The starting design was a nanobody of 118 residues, modelled against a protein of the glyoxalase/bleomycin resistance protein/dioxygenase family from the Terrabacteria group.

Target sequence: MTDSPAPGLHLQPMVHVQQMEPAVAFYEALGATVLHGSRDGDFVMLRIGDSQLGLLAHPPNPEQNEGTVELNFDTADDLAAVQTRLAAAGVTIVAPANDTGFGQQLQVATPDGLLVKINRLEPDRYR

Starting nanobody: QVKLEESGGGLVQAGGSLRLSCAASGRTSSLNRMGWFRQTPGKERELVAAINLETDKTHYADSVKGRFTISRDNAKSTVYLQMNSLKPEDTAVYYCAARTSPYSRPYWGPGTQVTVSS

Here is the predicted structure of the unmutated complex.
């Protein structure tokens, strides 16, 4: 990872799992390493090669159309600006960018209705 | 895995003070952020204050800056909201929220009513 975040959206899939430790052990057998998170918690970020994969040890929320595997993107970009650009390009906005004090997230949908989440890293902003 | 329980709400006259508490129980070692939101009938839930549990950095809504203070017990998974100089417009149900990561869905408490009379 570079010393500063690259501009743009960076793909970062999230997978919902039933139990964290067996899931982490599975991906470690594939060659993944734990970047951060707790093996006894509900979130772990893995590195696999040059890519990252997040694990979430809670069920997907069907009310929000979450699948077991969710496409997420990380960005340092301003999410209000991202939203404006995507809306102008005809992208469906499912949930507008929202600063909850815990982080920012924008939700969009593909033409086939797949939910896509775009996240802005919170800790860098509150230093 | 995490449960949140608010306390300290109630009725207070304008200009008064209240202190809300939120206790987290369960698998709390991975909690990263906690905060307070409020909601009045017919309106969306709005952020009031948040604290980063790793750095203790805080964030406040403009409407409460200088009047409200979020803090936490370093030894326990408990956060507080000290509310001073209360106004009738602060009347709302106050909800505690907590997250383990930027990607996880927040845990929410059941809420506590704060009513500020003129």

Residues are numbered sequentially along each chain, without an antibody numbering scheme. The structures and all effects on binding described here came from computation, not experiment.

The nanobody engaged the target mainly through CDR3. Its Tyr103 lay against the target's Gln12, Met14, Phe43, Met45 and Asn119 and hydrogen-bonded to Asp74, while its Thr100 and Tyr107 hydrogen-bonded to the target's Asp42. A target loop carrying Phe102 met the binder's Arg33, Phe37, Leu47, Ala97 and Arg99. Salt bridges joined the binder's Arg33 and Arg105 to the target's Glu122 and Glu66, respectively. Each trial altered the working design, meaning the best one up to that point, and was compared with it.

The first trial changed Arg99 to Ile in CDR3, and predicted affinity stayed about the same. Both side chains rested against the target's Phe102. Arginine has a hydrocarbon stem beneath its charged tip, so this contact probably needed only nonpolar surface, which either residue could supply. Arg99 was retained.

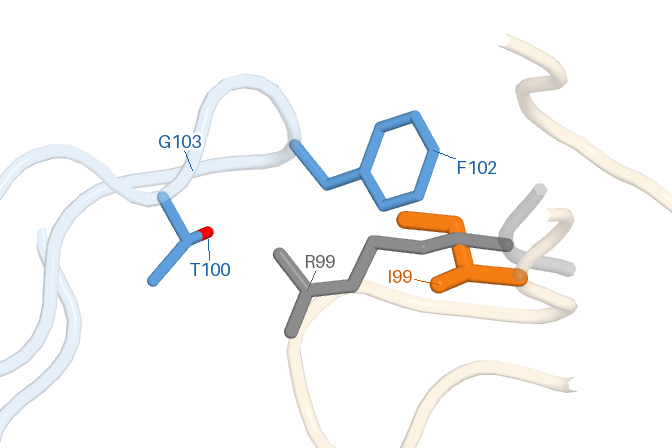
Arg99 to Ile beside the target's Thr100, Phe102 and Gly103, with the old side chain in gray, the new one in orange and target residues in blue. Each close-up shows one of several predicted models, with close polar atoms joined by dashes; only those that persist from model to model count as bonds in the text.

Changing Arg105 to Asp, also in CDR3, made no appreciable difference to predicted binding. The arginine had touched the target's Asn61 and paired with Glu66. The aspartate sat close to the like charge of Glu66, but hydrogen-bonded to Asn61 and formed a salt bridge with Lys117. With both charges available on this part of the target, the reversal may simply have traded one partner for another. It was not kept.

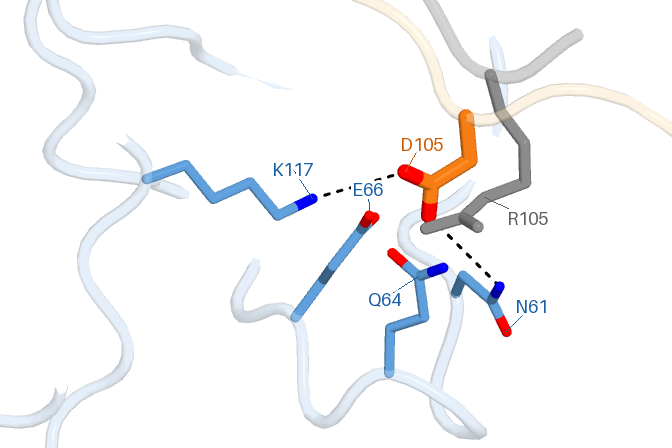
Arg105 to Asp, with the target's Asn61, Gln64, Glu66 and Lys117.

Arg105 to Asn likewise left predicted affinity level, and was set aside. The pose shifted, and in place of the salt bridge the asparagine hydrogen-bonded to the target's Gln107 and the backbone of Gln64, while its own backbone bonded to Glu66. CDR1 also picked up contacts. Positive, negative and neutral polar residues had thus performed alike at this position.

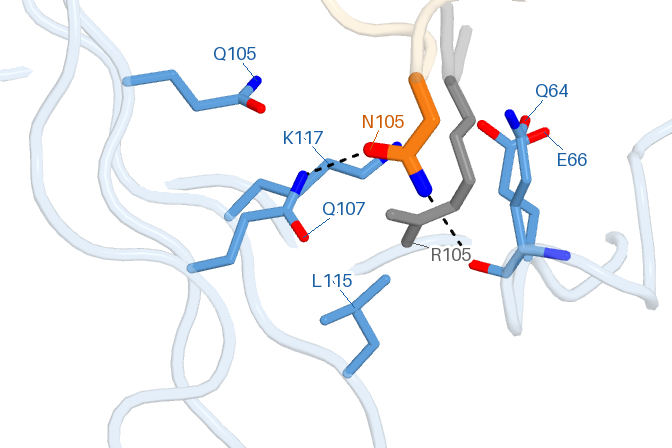
Arg105 to Asn near the target's Gln64, Glu66 and Gln107, with the old binder laid onto the new pose.

With Ser101 changed to Val in CDR3, the nanobody was predicted to bind more weakly. The serine had lain against the target's Phe43, but the variant could not be placed reliably, so its contacts were unknown. Valine might seem a natural partner for an aromatic ring, yet its branched side chain may have crowded the site or strained the loop. The serine stayed.

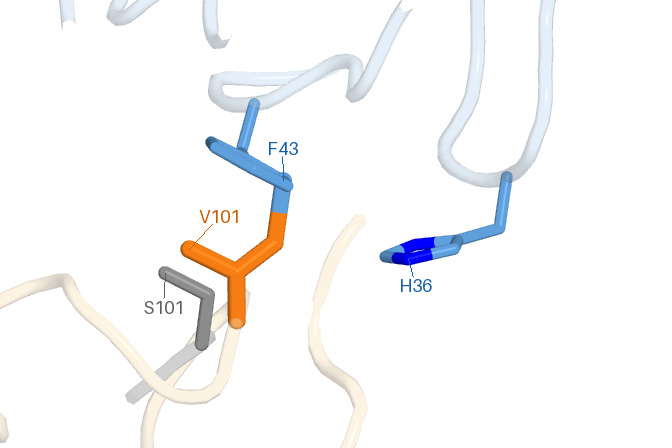
Ser101 to Val, with the target's His36 and Phe43.

Substituting Pro106 to Ile in CDR3 raised predicted affinity. The proline had made no consistent contact with the target, whereas the isoleucine reached Phe102. It plausibly helped by covering more of a hydrophobic ring that other binder residues already partly enclosed. Ile106 entered the working design.

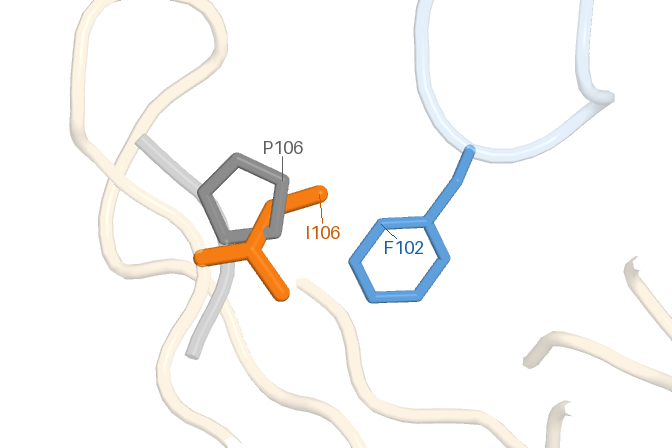
Pro106 to Ile, with the target's Phe102.

The next trial changed the binder's Thr100 to Ser, and predicted affinity rose sharply. The serine preserved the hydrogen bond to the target's Asp42 but now nestled against Phe43. In CDR1, Arg27 gained hydrogen bonds to the target backbone at Arg39 and Gly41, and Ser30 did so at Ser38, although the binder's Ala50 lost touch with Phe102. Removing a methyl group while keeping the hydroxyl appeared to let both binder loops settle more closely on this region. Ser100 was carried forward.

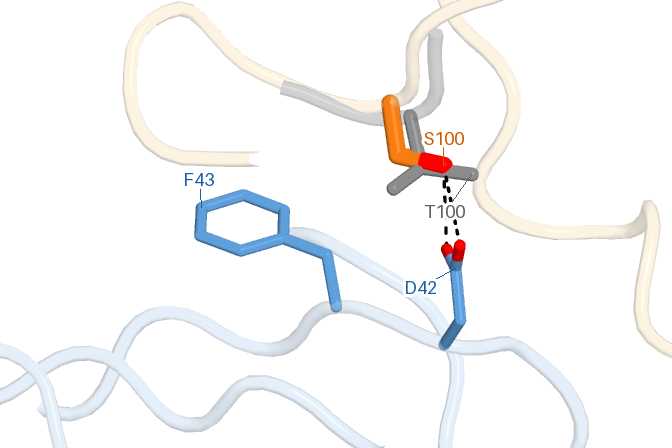
The binder's Thr100 to Ser, with the target's Asp42 and Phe43.

Arg27 to Met and Asn32 to Arg in CDR1 were then combined with Glu54 to Arg in CDR2, giving a design predicted to bind more tightly. Met27 touched only the target's Gly41, forfeiting the arginine's salt bridge to Glu21 and its hydrogen bonds to the backbone from Arg39 to Gly41. The other two positions had previously lacked stable contacts. Now Arg32 lay along the target's Tyr126 and bonded to its backbone, while Arg54 just grazed Arg127. The binder's Arg33 also bonded to the backbone of the target's Gly101 and met Arg125, despite their like charges. A better hold on the target's C-terminal end was a plausible explanation, but this trial could not divide the credit. All three substitutions were adopted.

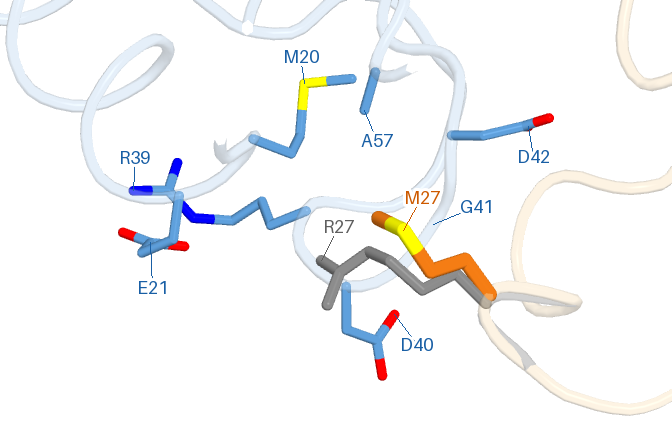
Arg27 to Met, with the target's Glu21, Arg39, Asp40 and Gly41.

Met27 to Tyr in CDR1, together with Ala97 to Met and Pro102 to Met in CDR3, lowered predicted affinity greatly. Tyr27 only brushed the target's Asp40, Met97 remained against Phe102, and Met102 exchanged the proline's contact with Tyr126 for Gly103 and Asn119. The framework residues Phe37 and Leu47 both lost the target's Phe102, and Arg32 lost its hydrogen bond to Tyr126. Extra bulk at position 97 may have displaced the phenylalanine, though no single substitution could be blamed. None was kept.

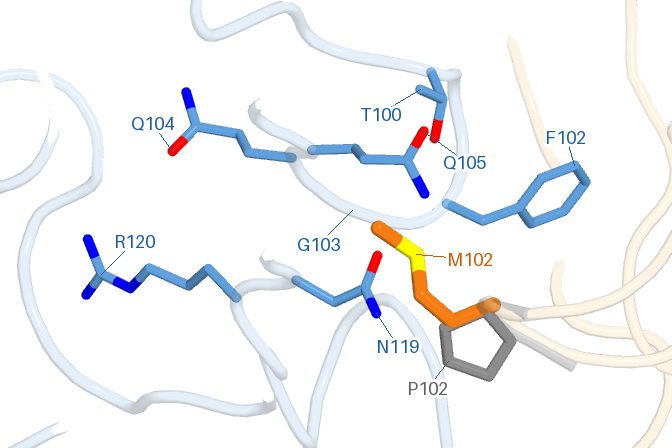
The binder's Pro102 to Met, with the target's Phe102, Gly103 and Asn119.

When Tyr103 was changed to Pro in CDR3, predicted affinity fell steeply, and the variant was discarded. The tyrosine had spread across the target's strands, touching Met14, Phe43, Met45 and nearby polar residues and hydrogen-bonding to Asp74. No dependable pose emerged for the variant. Proline has neither the broad ring nor the hydroxyl, and it constrains the backbone, so the substitution probably removed an anchor of the interface.

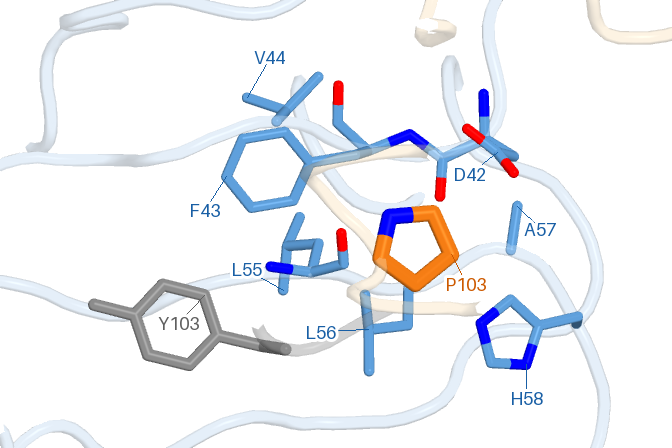
Tyr103 to Pro near the target's Asp42, Phe43 and Leu56, with the variant laid onto the earlier design's pose.

Changing the binder's Pro102 to Ile had little effect on predicted affinity. The isoleucine maintained the contact with the target's Tyr126 and added Asn119, while the binder's Tyr107 came to rest against Asp42. The proline ring therefore seemed dispensable, but the added contacts brought no evident benefit, and the working design was unchanged.

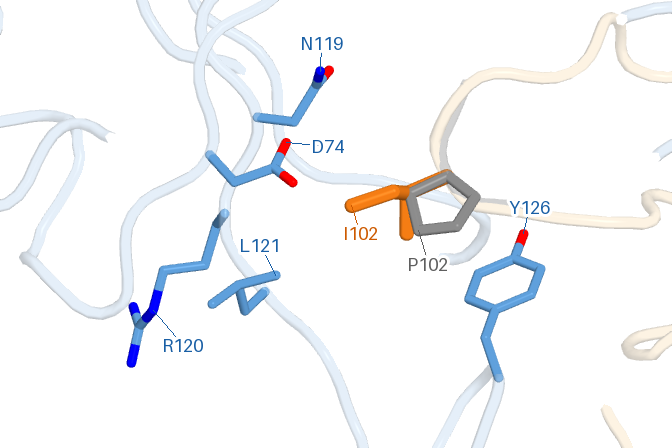
The binder's Pro102 to Ile, with the target's Asn119 and Tyr126.

The variant with Ser100 changed to Asn was predicted to bind much more weakly. Asparagine still hydrogen-bonded to the target's Asp42 but no longer touched Phe43. In CDR1, Ser29 lost the target's Asp40, and Ser30 lost Ser38 and Phe43. Since threonine, serine and asparagine all bonded to Asp42, that bond could not explain their differences. Size was the likelier cause, with only the smallest allowing a close approach. Ser100 remained.

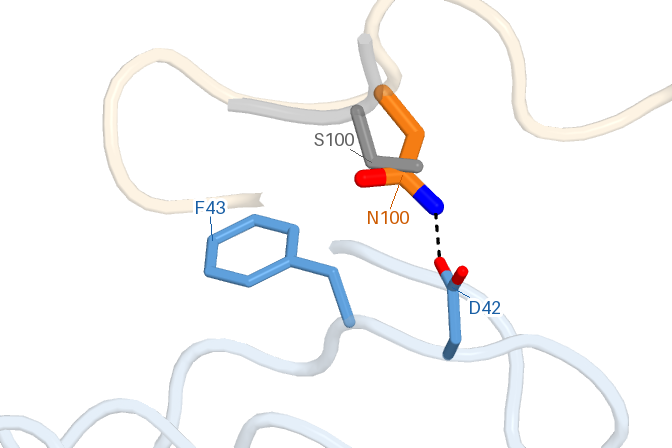
Ser100 to Asn, with the target's Asp42 and Phe43.

Tyr107 to Val, at the end of CDR3, reduced predicted affinity and was not adopted. The tyrosine had hydrogen-bonded to the target's Asp42, whereas the short, nonpolar valine found no lasting partner. Ser100 also lost the target's Phe43, and the backbone of Arg105 lost a hydrogen bond to His58, suggesting that the tyrosine helped hold the rest of the loop in place.

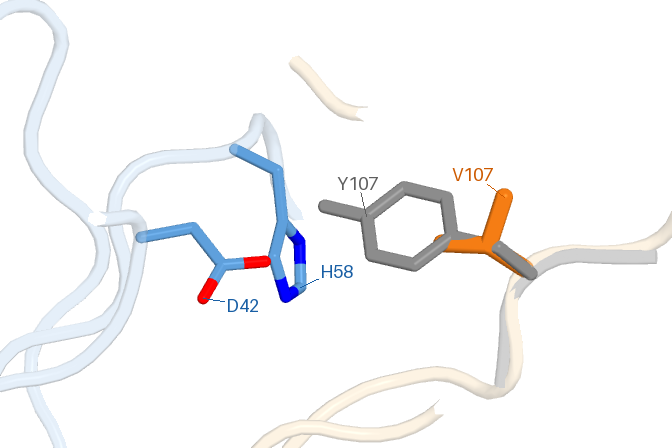
Tyr107 to Val, with the target's Asp42 and His58.

Changing Ser104 to Tyr in CDR3 caused a large fall in predicted affinity. The serine had only skimmed the target's Phe43, Leu56 and His58, while the tyrosine pressed against Asp42, Leu56 and His58. However, the binder's Leu47 lost the target's Phe102, Arg99 lost Tyr126, and the backbone of Arg105 lost its bond to His58. The ring apparently gained local contact by prying other parts of the interface apart, and the serine was retained.

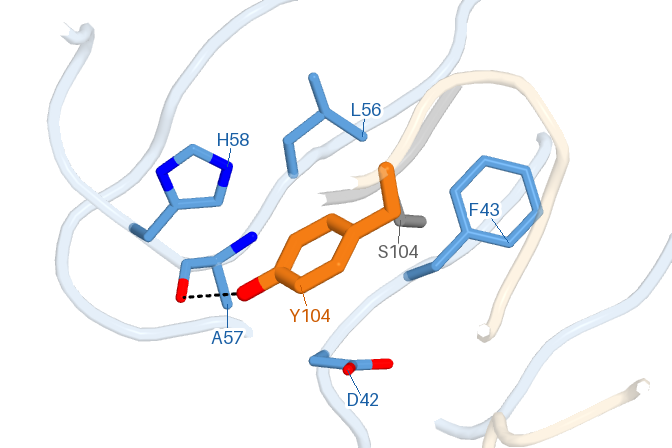
Ser104 to Tyr, with the target's Asp42, Phe43, Leu56 and His58.

A reversion, Met27 to Arg, left predicted binding essentially unaltered. The salt bridge to the target's Glu21 and the hydrogen bonds to the backbone from Arg39 to Gly41 returned, while the binder's Asn52 lost a bond to the backbone of Arg125. Such polar contacts may have been worth little more than the contacts with water they replaced. Met27 stayed, but the result implied that the earlier joint gain came from Arg32, Arg54 or both.

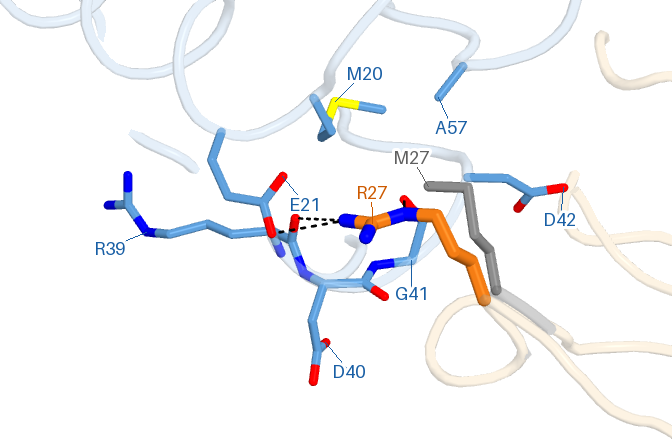
Met27 to Arg, with the target's Glu21, Arg39, Asp40 and Gly41.

Predicted affinity also held steady when Met27 was changed to His. Like methionine, histidine simply rested against the target's Gly41. With three dissimilar side chains performing alike, this position seemed to make few chemical demands, and the methionine was left in place.

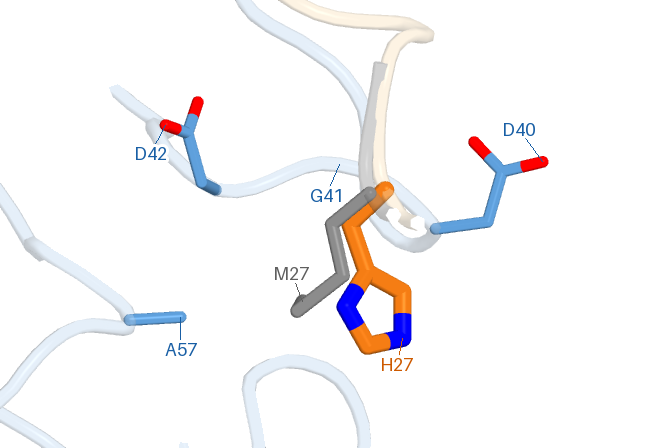
Met27 to His, with the target's Asp40, Gly41 and Asp42.

After Arg32 was changed to Asp, the nanobody was predicted to bind more weakly. The arginine's contact and hydrogen bond with the target's Tyr126 disappeared, and the aspartate made no persistent contact of its own. The neighbouring Arg33 lost the target's Gly101 and Arg125, although Ala50 regained Phe102. The original asparagine had also failed to engage the target, so reach may have mattered as well as charge. Arg32 was kept.

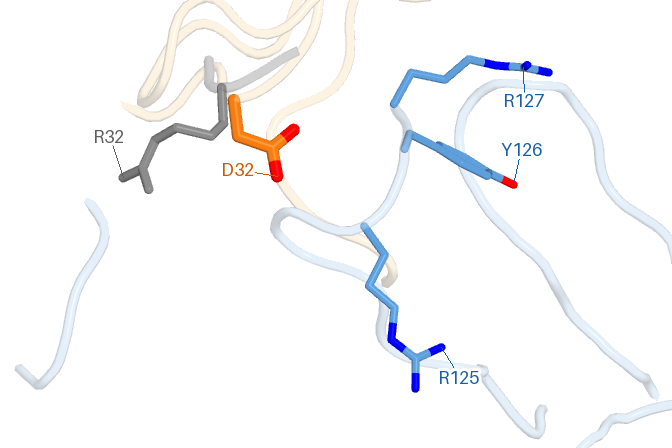
Arg32 to Asp, with the target's Arg125, Tyr126 and Arg127.

Ala97 to Gln, at the base of CDR3, lowered predicted affinity substantially and was rejected. Unlike alanine, glutamine did not stay in contact with the target's Phe102. The binder's Phe37 lost that ring too, and Arg33 lost the target's Arg125 and Tyr126. New contacts from Arg99 to the target's Thr100 backbone, and from the binder's Pro102 to the target's Phe102, did not compensate. Phe37 had also lost the ring in the variant containing Met97, which suggested that longer side chains here intruded on the space the phenylalanine occupied.

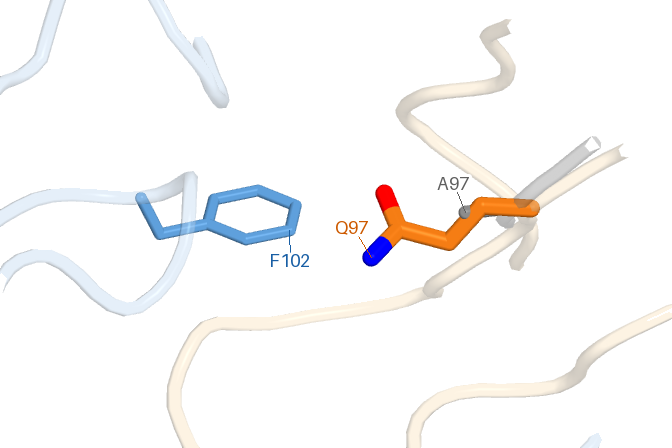
Ala97 to Gln, with the target's Phe102.

The best design overall carried Arg27 to Met, Asn32 to Arg, Glu54 to Arg, Thr100 to Ser and Pro106 to Ile. It was predicted to bind much more tightly than the starting nanobody, and its interface was modelled with confidence.

Final nanobody: QVKLEESGGGLVQAGGSLRLSCAASGMTSSLRRMGWFRQTPGKERELVAAINLRTDKTHYADSVKGRFTISRDNAKSTVYLQMNSLKPEDTAVYYCAARSSPYSRIYWGPGTQVTVSS

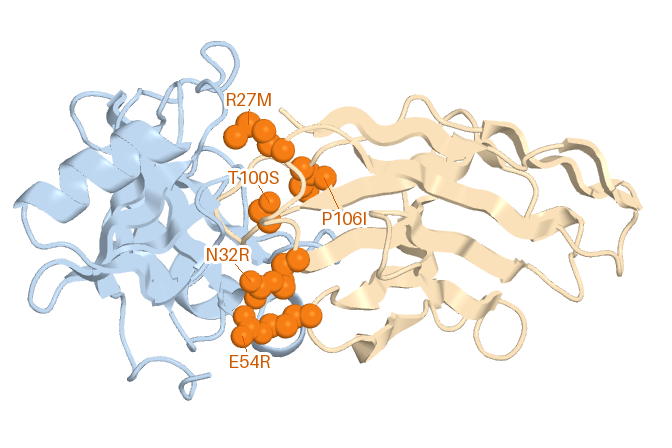
The whole final complex, with the target in pale blue, the binder in pale orange and the side chains that differ from the start as orange spheres.

Taken together, the predictions favored a binder that enclosed the target's Phe102 in nonpolar surface, using Phe37, Leu47, a small Ala97, the stem of Arg99 and Ile106. They favored tyrosine at binder position 103, to cover the target's strands and bond to Asp74, and at 107, to reach Asp42. Near the target's Asp42 and Phe43, serines suited binder positions 100, 101 and 104, while a long arginine at 32 engaged the target's Tyr126. Binder positions 27, 99, 102 and 105 tolerated the single substitutions tried, and the contribution of Arg54 remained unresolved. The changes to avoid were removing either tyrosine, placing aspartate at 32, and adding bulk at 97, 100, 101 or 104, where a close fit appeared to matter more than extra local contact.